# A nanobody against a Cyprinodon variegatus galectin

The target was a galectin, or possibly one domain of it, from the fish Cyprinodon variegatus. The binding site was a patch of β-strands and adjoining loops, and the binder was a 116-residue nanobody (VHH). All structures and binding effects described here were predicted by computation, not measured in a laboratory.

Target sequence: GGTRRLNLVCLKHFLSNVPFPPRFYVNLRHLHGIALHYNPRLCENTVVRNSLLDGQWGTEERGGAMPFQKGQPFTLTIICKECSFRILVNEMFAHCFTHRFFPLHNINILEIDGDIQLTSVSF

Starting nanobody: QVQLQESGGGLVQAGGSLRLSCVASGRTFSLNNYVWFRQAPGKERKFVAAIAAGQTNYAESVKGRFTISRDNAKNTVHLQMNSLKPEDTAVYYCHSDNSNSPPEYWGKGTQVTVSS

The two are predicted to dock like this:
């Protein structure tokens, strides 16, 4: 298949008065697992990336940019390329995540949750 | 500037083994993800194996027969191919990048031919 893009636009990153550190995640998944768990953690100043395959979390990837700021709007683009997901934040490269799940066409479920106000999602 | 060079291909009888190498040269300190792909004549390029973040993944067709490994001291990735079958005949390509930066690199490929 060709390249697929997911664009998220968010007006607000963090809700006041939450009892725990602000977090959100985007999961790209199939019915029984998560091909990409993309999890910005503002209080840890890191983006955690992982997979959940065959009931098991894989090795966390934590290095690189932390492009998310509390209270700031953002765009998040995830491009499914042949070798990896390539992630852009505010139209600038942030991370790539080498594929752990195949076939890629079975990654067809989007799950989003956490301390954000989602404005739009497009494909 | 980074360059990837594959080697270790050749002609082998079915049931035999080959060990492919992918050597990265130039400014290689930042490379941490490696993927092998293969392409048979007239076919689309297909995933074979990957090593990233210490985790390995394999195409179903090669599980148990192929092993990917990394020698960090030599900026080299290997693909050990055992129990080779004629359907493994292809040009094998190495791909590499870094999870935290935009550049990605492809090698020029090495031919593997498995005769029956």
């Amino acid at each position: 298949g060709g390249t697929r893009r997911l664009n998220l636009v968010c007006l607000k990153h963090f809700l006041s008065n939450v009892p725990f550190p602000p977090r959100f995640y985007v999961n790209l998944r199939h019915l029984h697992g998560i091909a990409l768990h993309y999890n910005p953690r503002l209080c840890e100043n890191t983006v955690v990336r992982n997979s959940l395959l065959d009931g098991q979390w894989g090795t966390e990837e934590r290095g690189g940019a932390m492009p998310f700021q509390k209270g700031q709007p953002f765009t998040l683009t995830i491009i499914c390329k042949e070798c990896s997901f390539r992630i852009l934040v505010n139209e600038m490269f942030a991370h790539c995540f080498t594929h752990r799940f195949f076939p890629l066409h079975n990654i067809n479920i989007l799950e989003i949750d956490g301390d954000i106000q989602l404005t739009s999602v497009s494909f | 500037q980074v360059q990837l060079q594959e080697s270790g291909g050749g002609l082998v009888q079915a049931g035999g083994s080959l060990r492919l190498s992918c050597v990265a040269s130039g400014r290689t300190f930042s490379l941490n993800n490696y993927v092998w792909f293969r392409q048979a004549p007239g076919k689309e390029r297909k995933f074979v194996a990957a090593i990233a973040a210490g985790q390995t993944n394999y195409a179903e067709s090669v599980k148990g027969r192929f092993t990917i490994s990394r020698d960090n001291a030599k900026n080299t990735v290997h693909l050990q191919m055992n129990s080779l079958k004629p359907e493994d005949t292809a040009v094998y390509y190495c791909h590499s990048d870094n999870s935290n930066s935009p550049p990605e690199y492809w090698g020029k490929g090495t031919q593997v031919t498995v005769s029956s």

Numbering is sequential along each chain rather than by an antibody scheme. In the starting model, the binder's CDR3 met the target's R86, F93 and C96, CDR2 lay against its T59, E61, T98 and R100, and the framework touched its E82, C83 and F102. Every change was made in the binder, and each variant was compared with the parent sequence, meaning the best design up to that point.

## CDR3 and the neighbouring loops

Due to A to G at position 53, N to H at position 98 and S to P at position 99, the predicted interaction was severely undermined. The binder's A53 had rested on the target's E61, while its S99 had hydrogen-bonded to E61 and to the backbone of C96. No reliable complex emerged, and the three effects could not be separated.

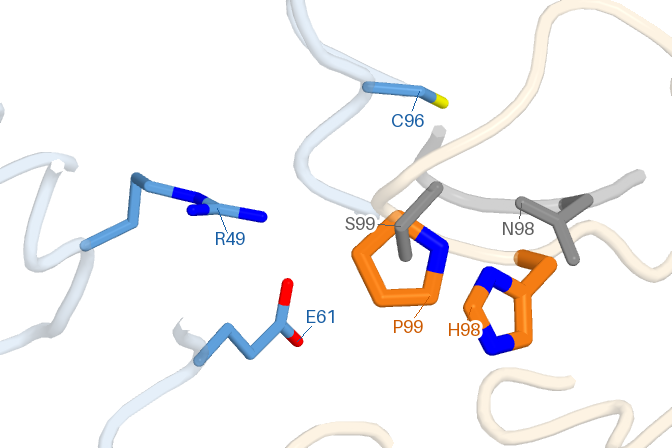
S to P at position 99 and N to H at position 98 near the target's R49, E61 and C96, with old side chains gray, new ones orange and target residues blue. In every panel, a dashed line is a polar contact in that particular model; the description keeps to bonds found in a majority of the models.

For the variant with N to D at position 33, N to H at position 57 and N to R at position 98, the predicted affinity declined steeply. The binder's N57 had leaned on the target's R100, whereas N33 and N98 had only grazed the target near C96. The variant found no dependable placement, so the cause remained unclear.

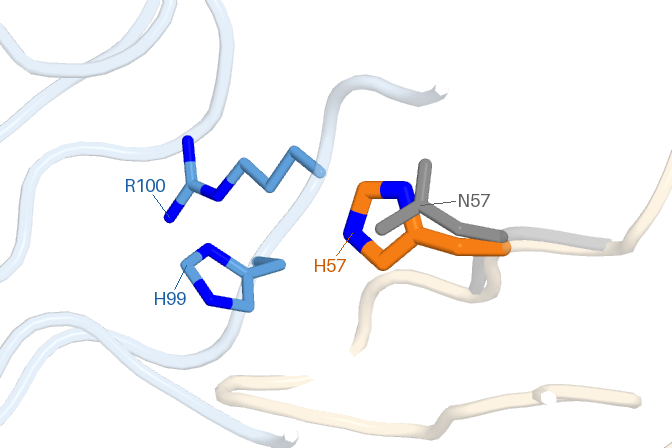
N to H at position 57, laid onto the parent's pose, beside the target's H99 and R100.

## CDR2 and the target's E61 and R100

A to G at position 53, on its own, likely disfavored complex formation strongly. Glycine lacks the methyl group that had touched the target's E61, and it makes a loop more flexible. Either effect may explain why, in this background, the binder no longer settled into a clear position.

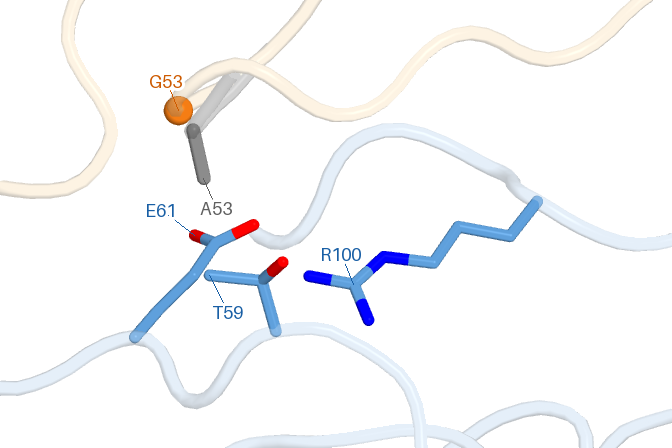
A to G at position 53, with the target's T59, E61 and R100.

Engineered into the parent sequence, T to P at position 56 greatly loosened predicted binding. The binder's T56 had made no lasting contact, so lost contacts did not explain the uncertain docking that followed. Proline restricts the backbone and may have distorted CDR2 between Q55 and N57, both of which touched the target.

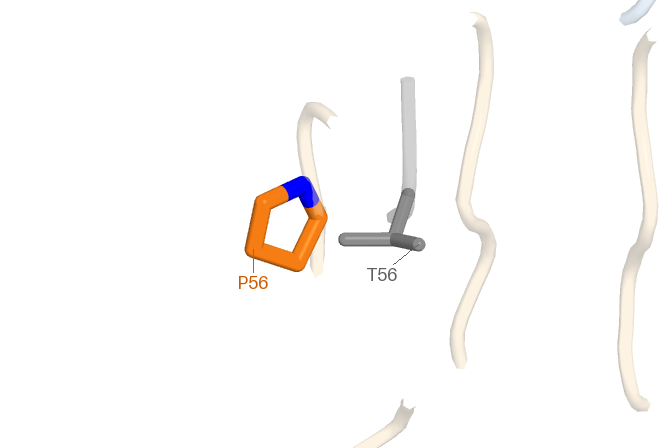
T to P at position 56, with no target residue close enough to draw.

With N to Y at position 57, the modelled complex seemed far more loosely bound. The binder's compact asparagine had fitted against the target's R100, and the tyrosine variant had no well-defined binding mode. Aromatic rings often stack well on arginine, but this spot may have lacked the room.

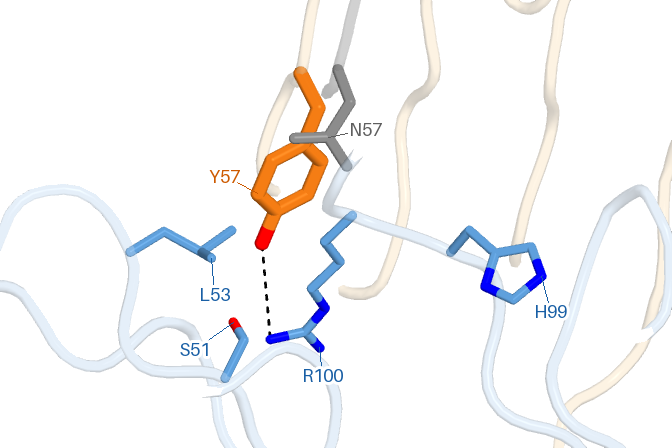
N to Y at position 57, with the target's S51, L53, H99 and R100.

## The target's C96, T98 and F93

Due to Q to N at position 55, N to L at position 98 and S to Y at position 99, the computed interaction was badly undermined. The binder's Q55 had hydrogen-bonded to the target's R100 and T59 backbone, and S99 to its E61 and C96. No trustworthy arrangement remained. Shorter reach at 55 or crowding at 99 were both plausible causes.

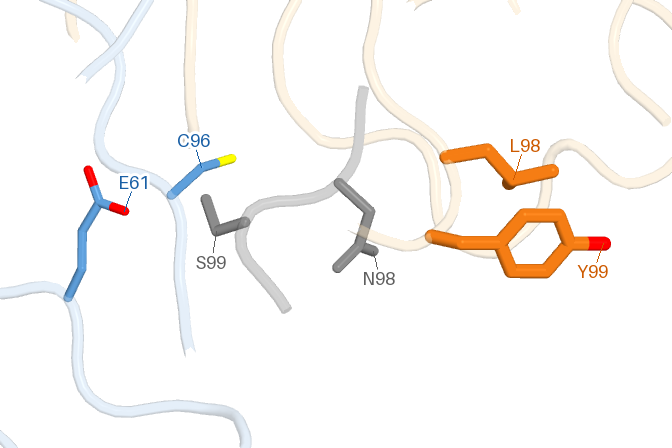
S to Y at position 99 and N to L at position 98, overlaid on the parent's pose, with the target's E61 and C96.

For the variant carrying A to Y at position 52, S to V at position 101 and P to D at position 102, the predicted affinity fell sharply. The binder's A52 had sat against the target's T98, and P102 against F93, with a backbone hydrogen bond to R86. The complex could not be modelled with confidence. A large ring at 52 or a charge beside the target's F93 may have fitted poorly.

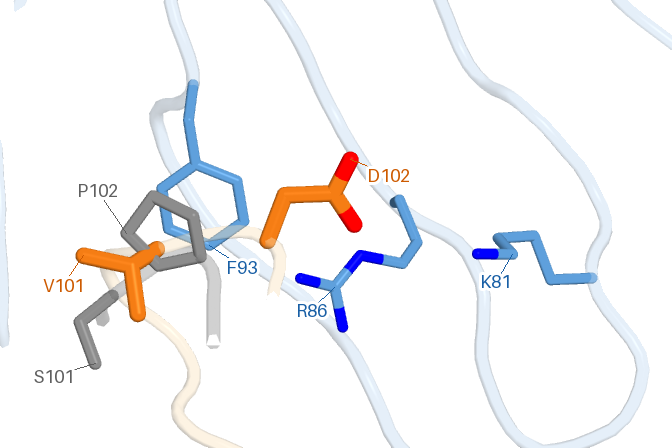
P to D at position 102 and S to V at position 101, overlaid on the parent's pose, with the target's K81, R86 and F93.

Together, A to V at position 52, N to H at position 98 and P to D at position 103 likely favored complex formation. The binder's V52 kept the contact with the target's T98, perhaps filling the space better, while H98 still only brushed C96 and D103 had no steady partner.

Nearby, the binder's N33 gained contact with the target's T98, and its A53 with T59. The binder's N57 traded packing on the target's R100 for a hydrogen bond to its backbone, and Q55 let go of R100. No single change could be credited, and all three entered the parent sequence.

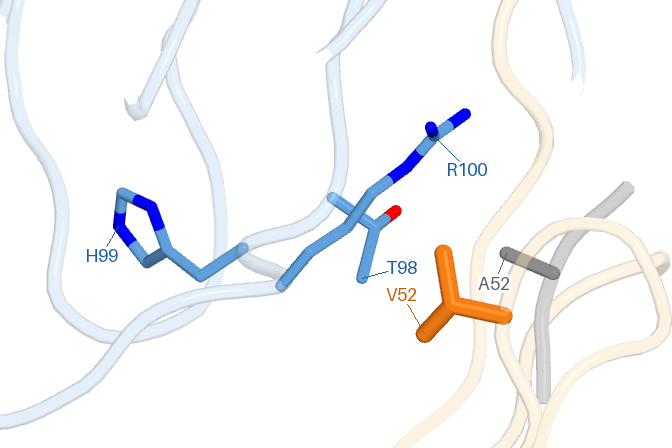
A to V at position 52, with the target's T98, H99 and R100.

Introduced into this new parent sequence, V to Y at position 35, Q to R at position 55 and P to I at position 102 loosened predicted binding drastically. The binder's V35 and Q55 had been only marginal contacts by then, while P102 still engaged the target's R86 and F93. Losing that proline was one possible reason the variant had no convincing placement.

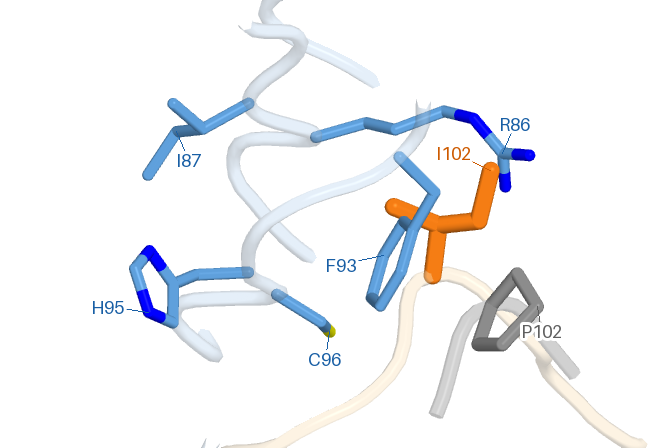
P to I at position 102, superposed on the parent's pose, with the target's R86, F93, H95 and C96.

With S to P at position 99 alone, the modelled complex seemed more tightly bound. The backbone hydrogen bond to the target's C96 survived, and the binder's serine had already lost its bond to E61 in the parent sequence, so proline gave up little. It may have held CDR3 in a shape suited to the strand. The binder's F37 gained contact with the target's F102 and its D97 with T98, although its N100 lost a hydrogen bond to R49.

The change was kept. It had also been part of the very first variant, so that poor result had not been a fair test of it.

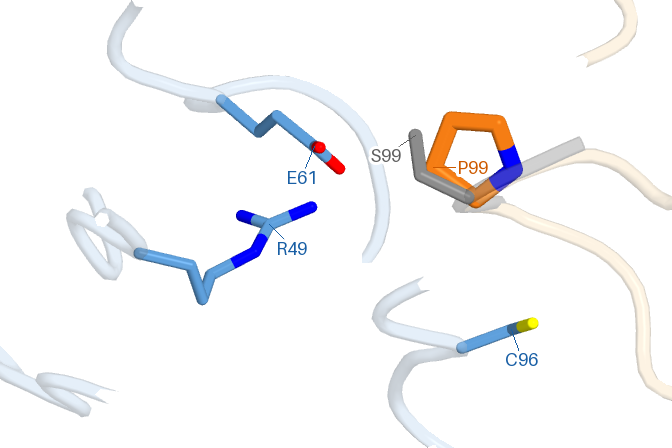
S to P at position 99, with the target's R49, E61 and C96.

Due to P to M at position 102, the predicted interaction was heavily undermined. The binder's proline had lain against the target's F93, and the methionine variant did not dock reliably. Since methionine is also nonpolar, the proline's ring shape or backbone constraint probably mattered more than hydrophobicity alone.

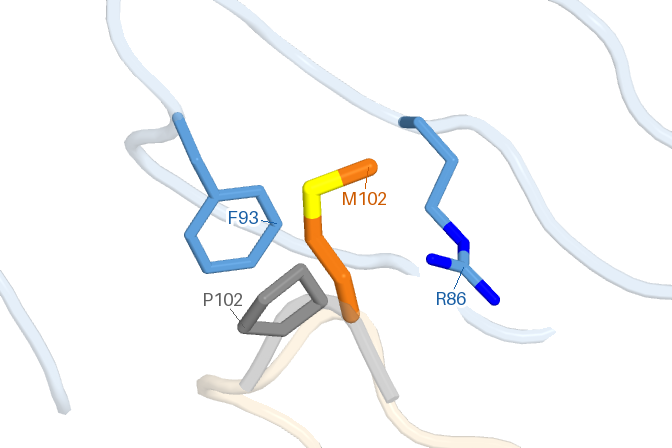
P to M at position 102, with the target's R86 and F93.

For the variant with V to A at position 52, H to N at position 98 and P to S at position 99, the computed affinity declined greatly. These reversions restored the hydrogen bond from the binder's S99 to the target's E61, along with the earlier contacts of Q55 and N57 with the target's R100. However, the binder's F37, Q55 and D97 lost contacts with the target's F102, T59 and C96, respectively. Recovering polar contacts evidently did not make up for what the reversions removed.

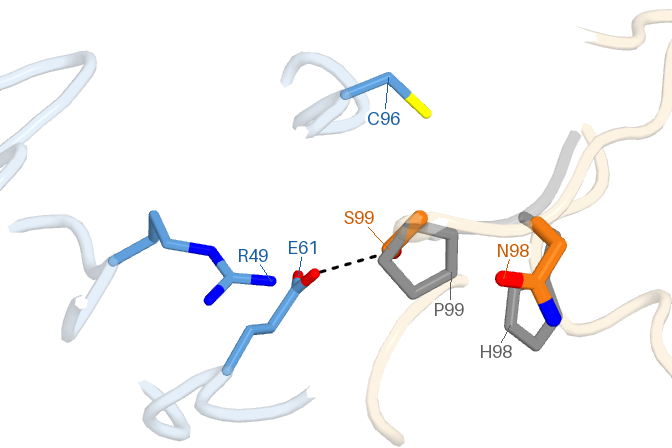
P to S at position 99 and H to N at position 98, with the target's R49, E61 and C96.

## CDR3 along the target's strands

The combination of D to E at position 97, S to R at position 101 and P to Q at position 102 likely disfavored complex formation by a wide margin. The binder's D97 had lain against the target's C96 and T98, hydrogen-bonding to the latter, and S101 had skimmed F93 and C96. No clear complex formed in the model. Replacing the binder's P102 may have been enough, though the longer side chains at 97 and 101 could have contributed.

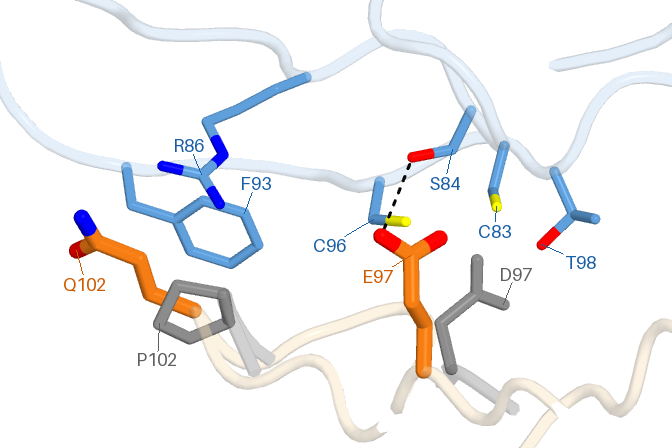
D to E at position 97 and P to Q at position 102, with the target's R86, F93, C96 and T98.

Built into the parent sequence, H to Y at position 98 severely loosened predicted binding. The binder's histidine had had only a slight contact with the target's C96, so the contacts did not explain why the docking became uncertain. The larger ring may have disturbed the binder's own loop.

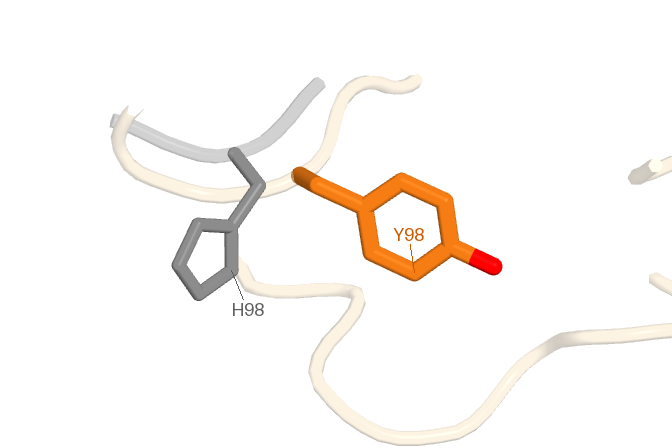
H to Y at position 98, with no target residue near enough to show.

With D to N at position 97, N to M at position 100 and S to Y at position 101, the modelled complex seemed much more loosely bound. The binder's N97 kept the hydrogen bond to the target's T98 but no longer packed against C96 or T98. Its M100 touched the target's G63 and G64 without asparagine's hydrogen bond to the G64 backbone, and Y101 added nothing. The binder's Q55 also lost its bond to the target's T59. Exposed backbone at the target's glycines may suit a polar partner better.

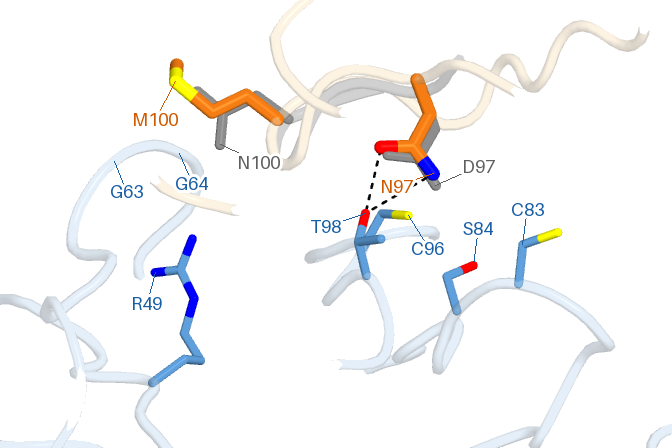
D to N at position 97 and N to M at position 100, with the target's G63, G64, C96 and T98.

Due to N to H at position 57, N to P at position 100 and E to P at position 104, the computed interaction was deeply undermined. The binder's N57 and N100 had hydrogen-bonded to the target's backbone at R100 and G64, and E104 had formed a salt bridge with its K81. Proline cannot supply such side-chain interactions, which may be partly why no credible placement was found.

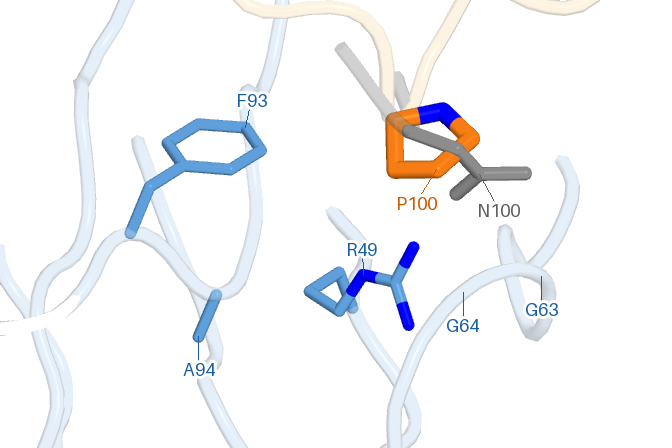
N to P at position 100, with the target's R49, G63, G64 and F93.

## CDR2 and the surface around the target's T98

For the variant with V to R at position 52, the predicted affinity dropped steeply. The binder's valine had sat against the target's T98, and with arginine no dependable complex was obtained. A long, positive side chain probably fitted poorly in this space near the target's R100.

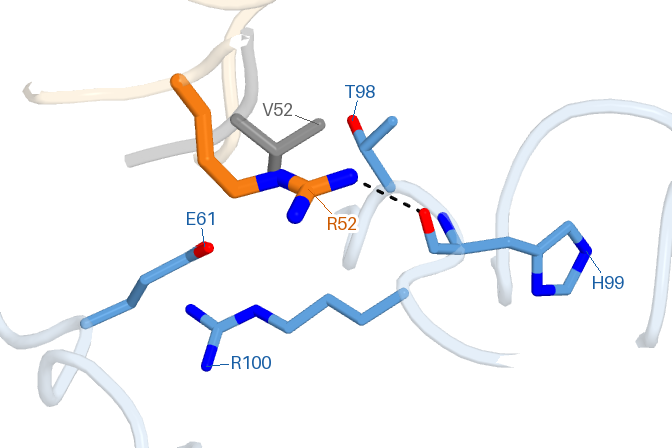
V to R at position 52, with the target's E61, T98, H99 and R100.

Together, A to T at position 50, A to G at position 53 and D to L at position 97 likely favored complex formation. The binder's L97 kept the contact with the target's C96, a reasonable partner for a nonpolar side chain, but gave up those with T98. Its T50 came lightly against the target's T98, H99 and R100, while G53 lost alanine's contacts with T59 and E61.

New hydrogen bonds joined the binder's N33 to the target's E61, its V52 backbone to T59, and its Q55 to R100. The binder's F37, Q55 and N100 lost interactions with the target's F102, T59 and G64, respectively. All three changes were carried forward, with none individually credited. Glycine at 53 had been damaging alone in the starting design, so its effect apparently depended on its surroundings.

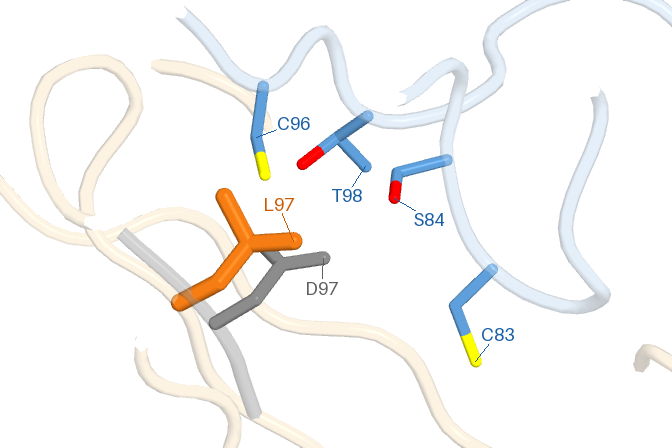
D to L at position 97, with the target's C83, S84, C96 and T98.

Engineered into this parent sequence, T to P at position 56 greatly loosened predicted binding. Neither residue made steady contact with the target. The binder's V52 backbone lost its hydrogen bond to the target's T59, its Q55 switched from R100 to T59, and its L97 picked up T98. As before, proline may have bent CDR2 out of shape.

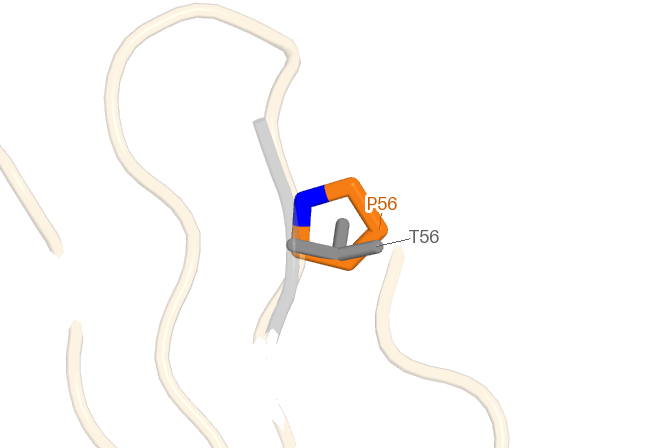
T to P at position 56, with no target residue within drawing range.

## The final design and what the target favored

The best design carried T50, V52, G53, L97, H98, P99 and D103. It was predicted to bind far better than the starting nanobody, and its interface was modelled with confidence.

Final nanobody: QVQLQESGGGLVQAGGSLRLSCVASGRTFSLNNYVWFRQAPGKERKFVATIVGGQTNYAESVKGRFTISRDNAKNTVHLQMNSLKPEDTAVYYCHSLHPNSPDEYWGKGTQVTVSS

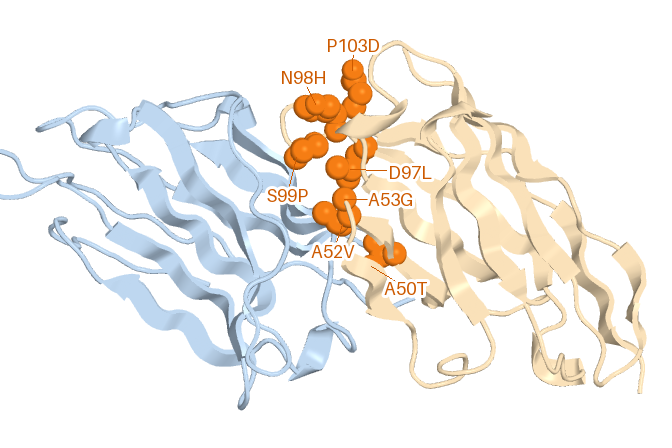
The whole final complex, with the target pale blue, the binder pale orange and the side chains that differ from the start as orange spheres.

In CDR3, the predictions favored proline at binder position 99, pairing its backbone with the target's C96, and proline at 102, against the target's F93. Both were supported by single changes. The best design also placed nonpolar leucine at 97 against the target's C96, polar asparagine at 100 toward R49 and the R62 backbone, and acidic glutamate at 104 toward K81 and R86, though these were never tested alone.

Around the target's T98, the predictions favored a small nonpolar side chain at binder position 52. Amides at binder positions 33, 55 and 57 supplied hydrogen bonds to the target's T59, E61, T98 and R100. The unchanged binder residues F37, F47, H95 and W106 covered the target's C83 and F102, while the binder's R45 paired with the target's E82.

The predictions argued against proline at binder position 56, arginine at 52, tyrosine at 57 or 98, and replacing P102. Glycine at 53 was favored only in combination with other changes.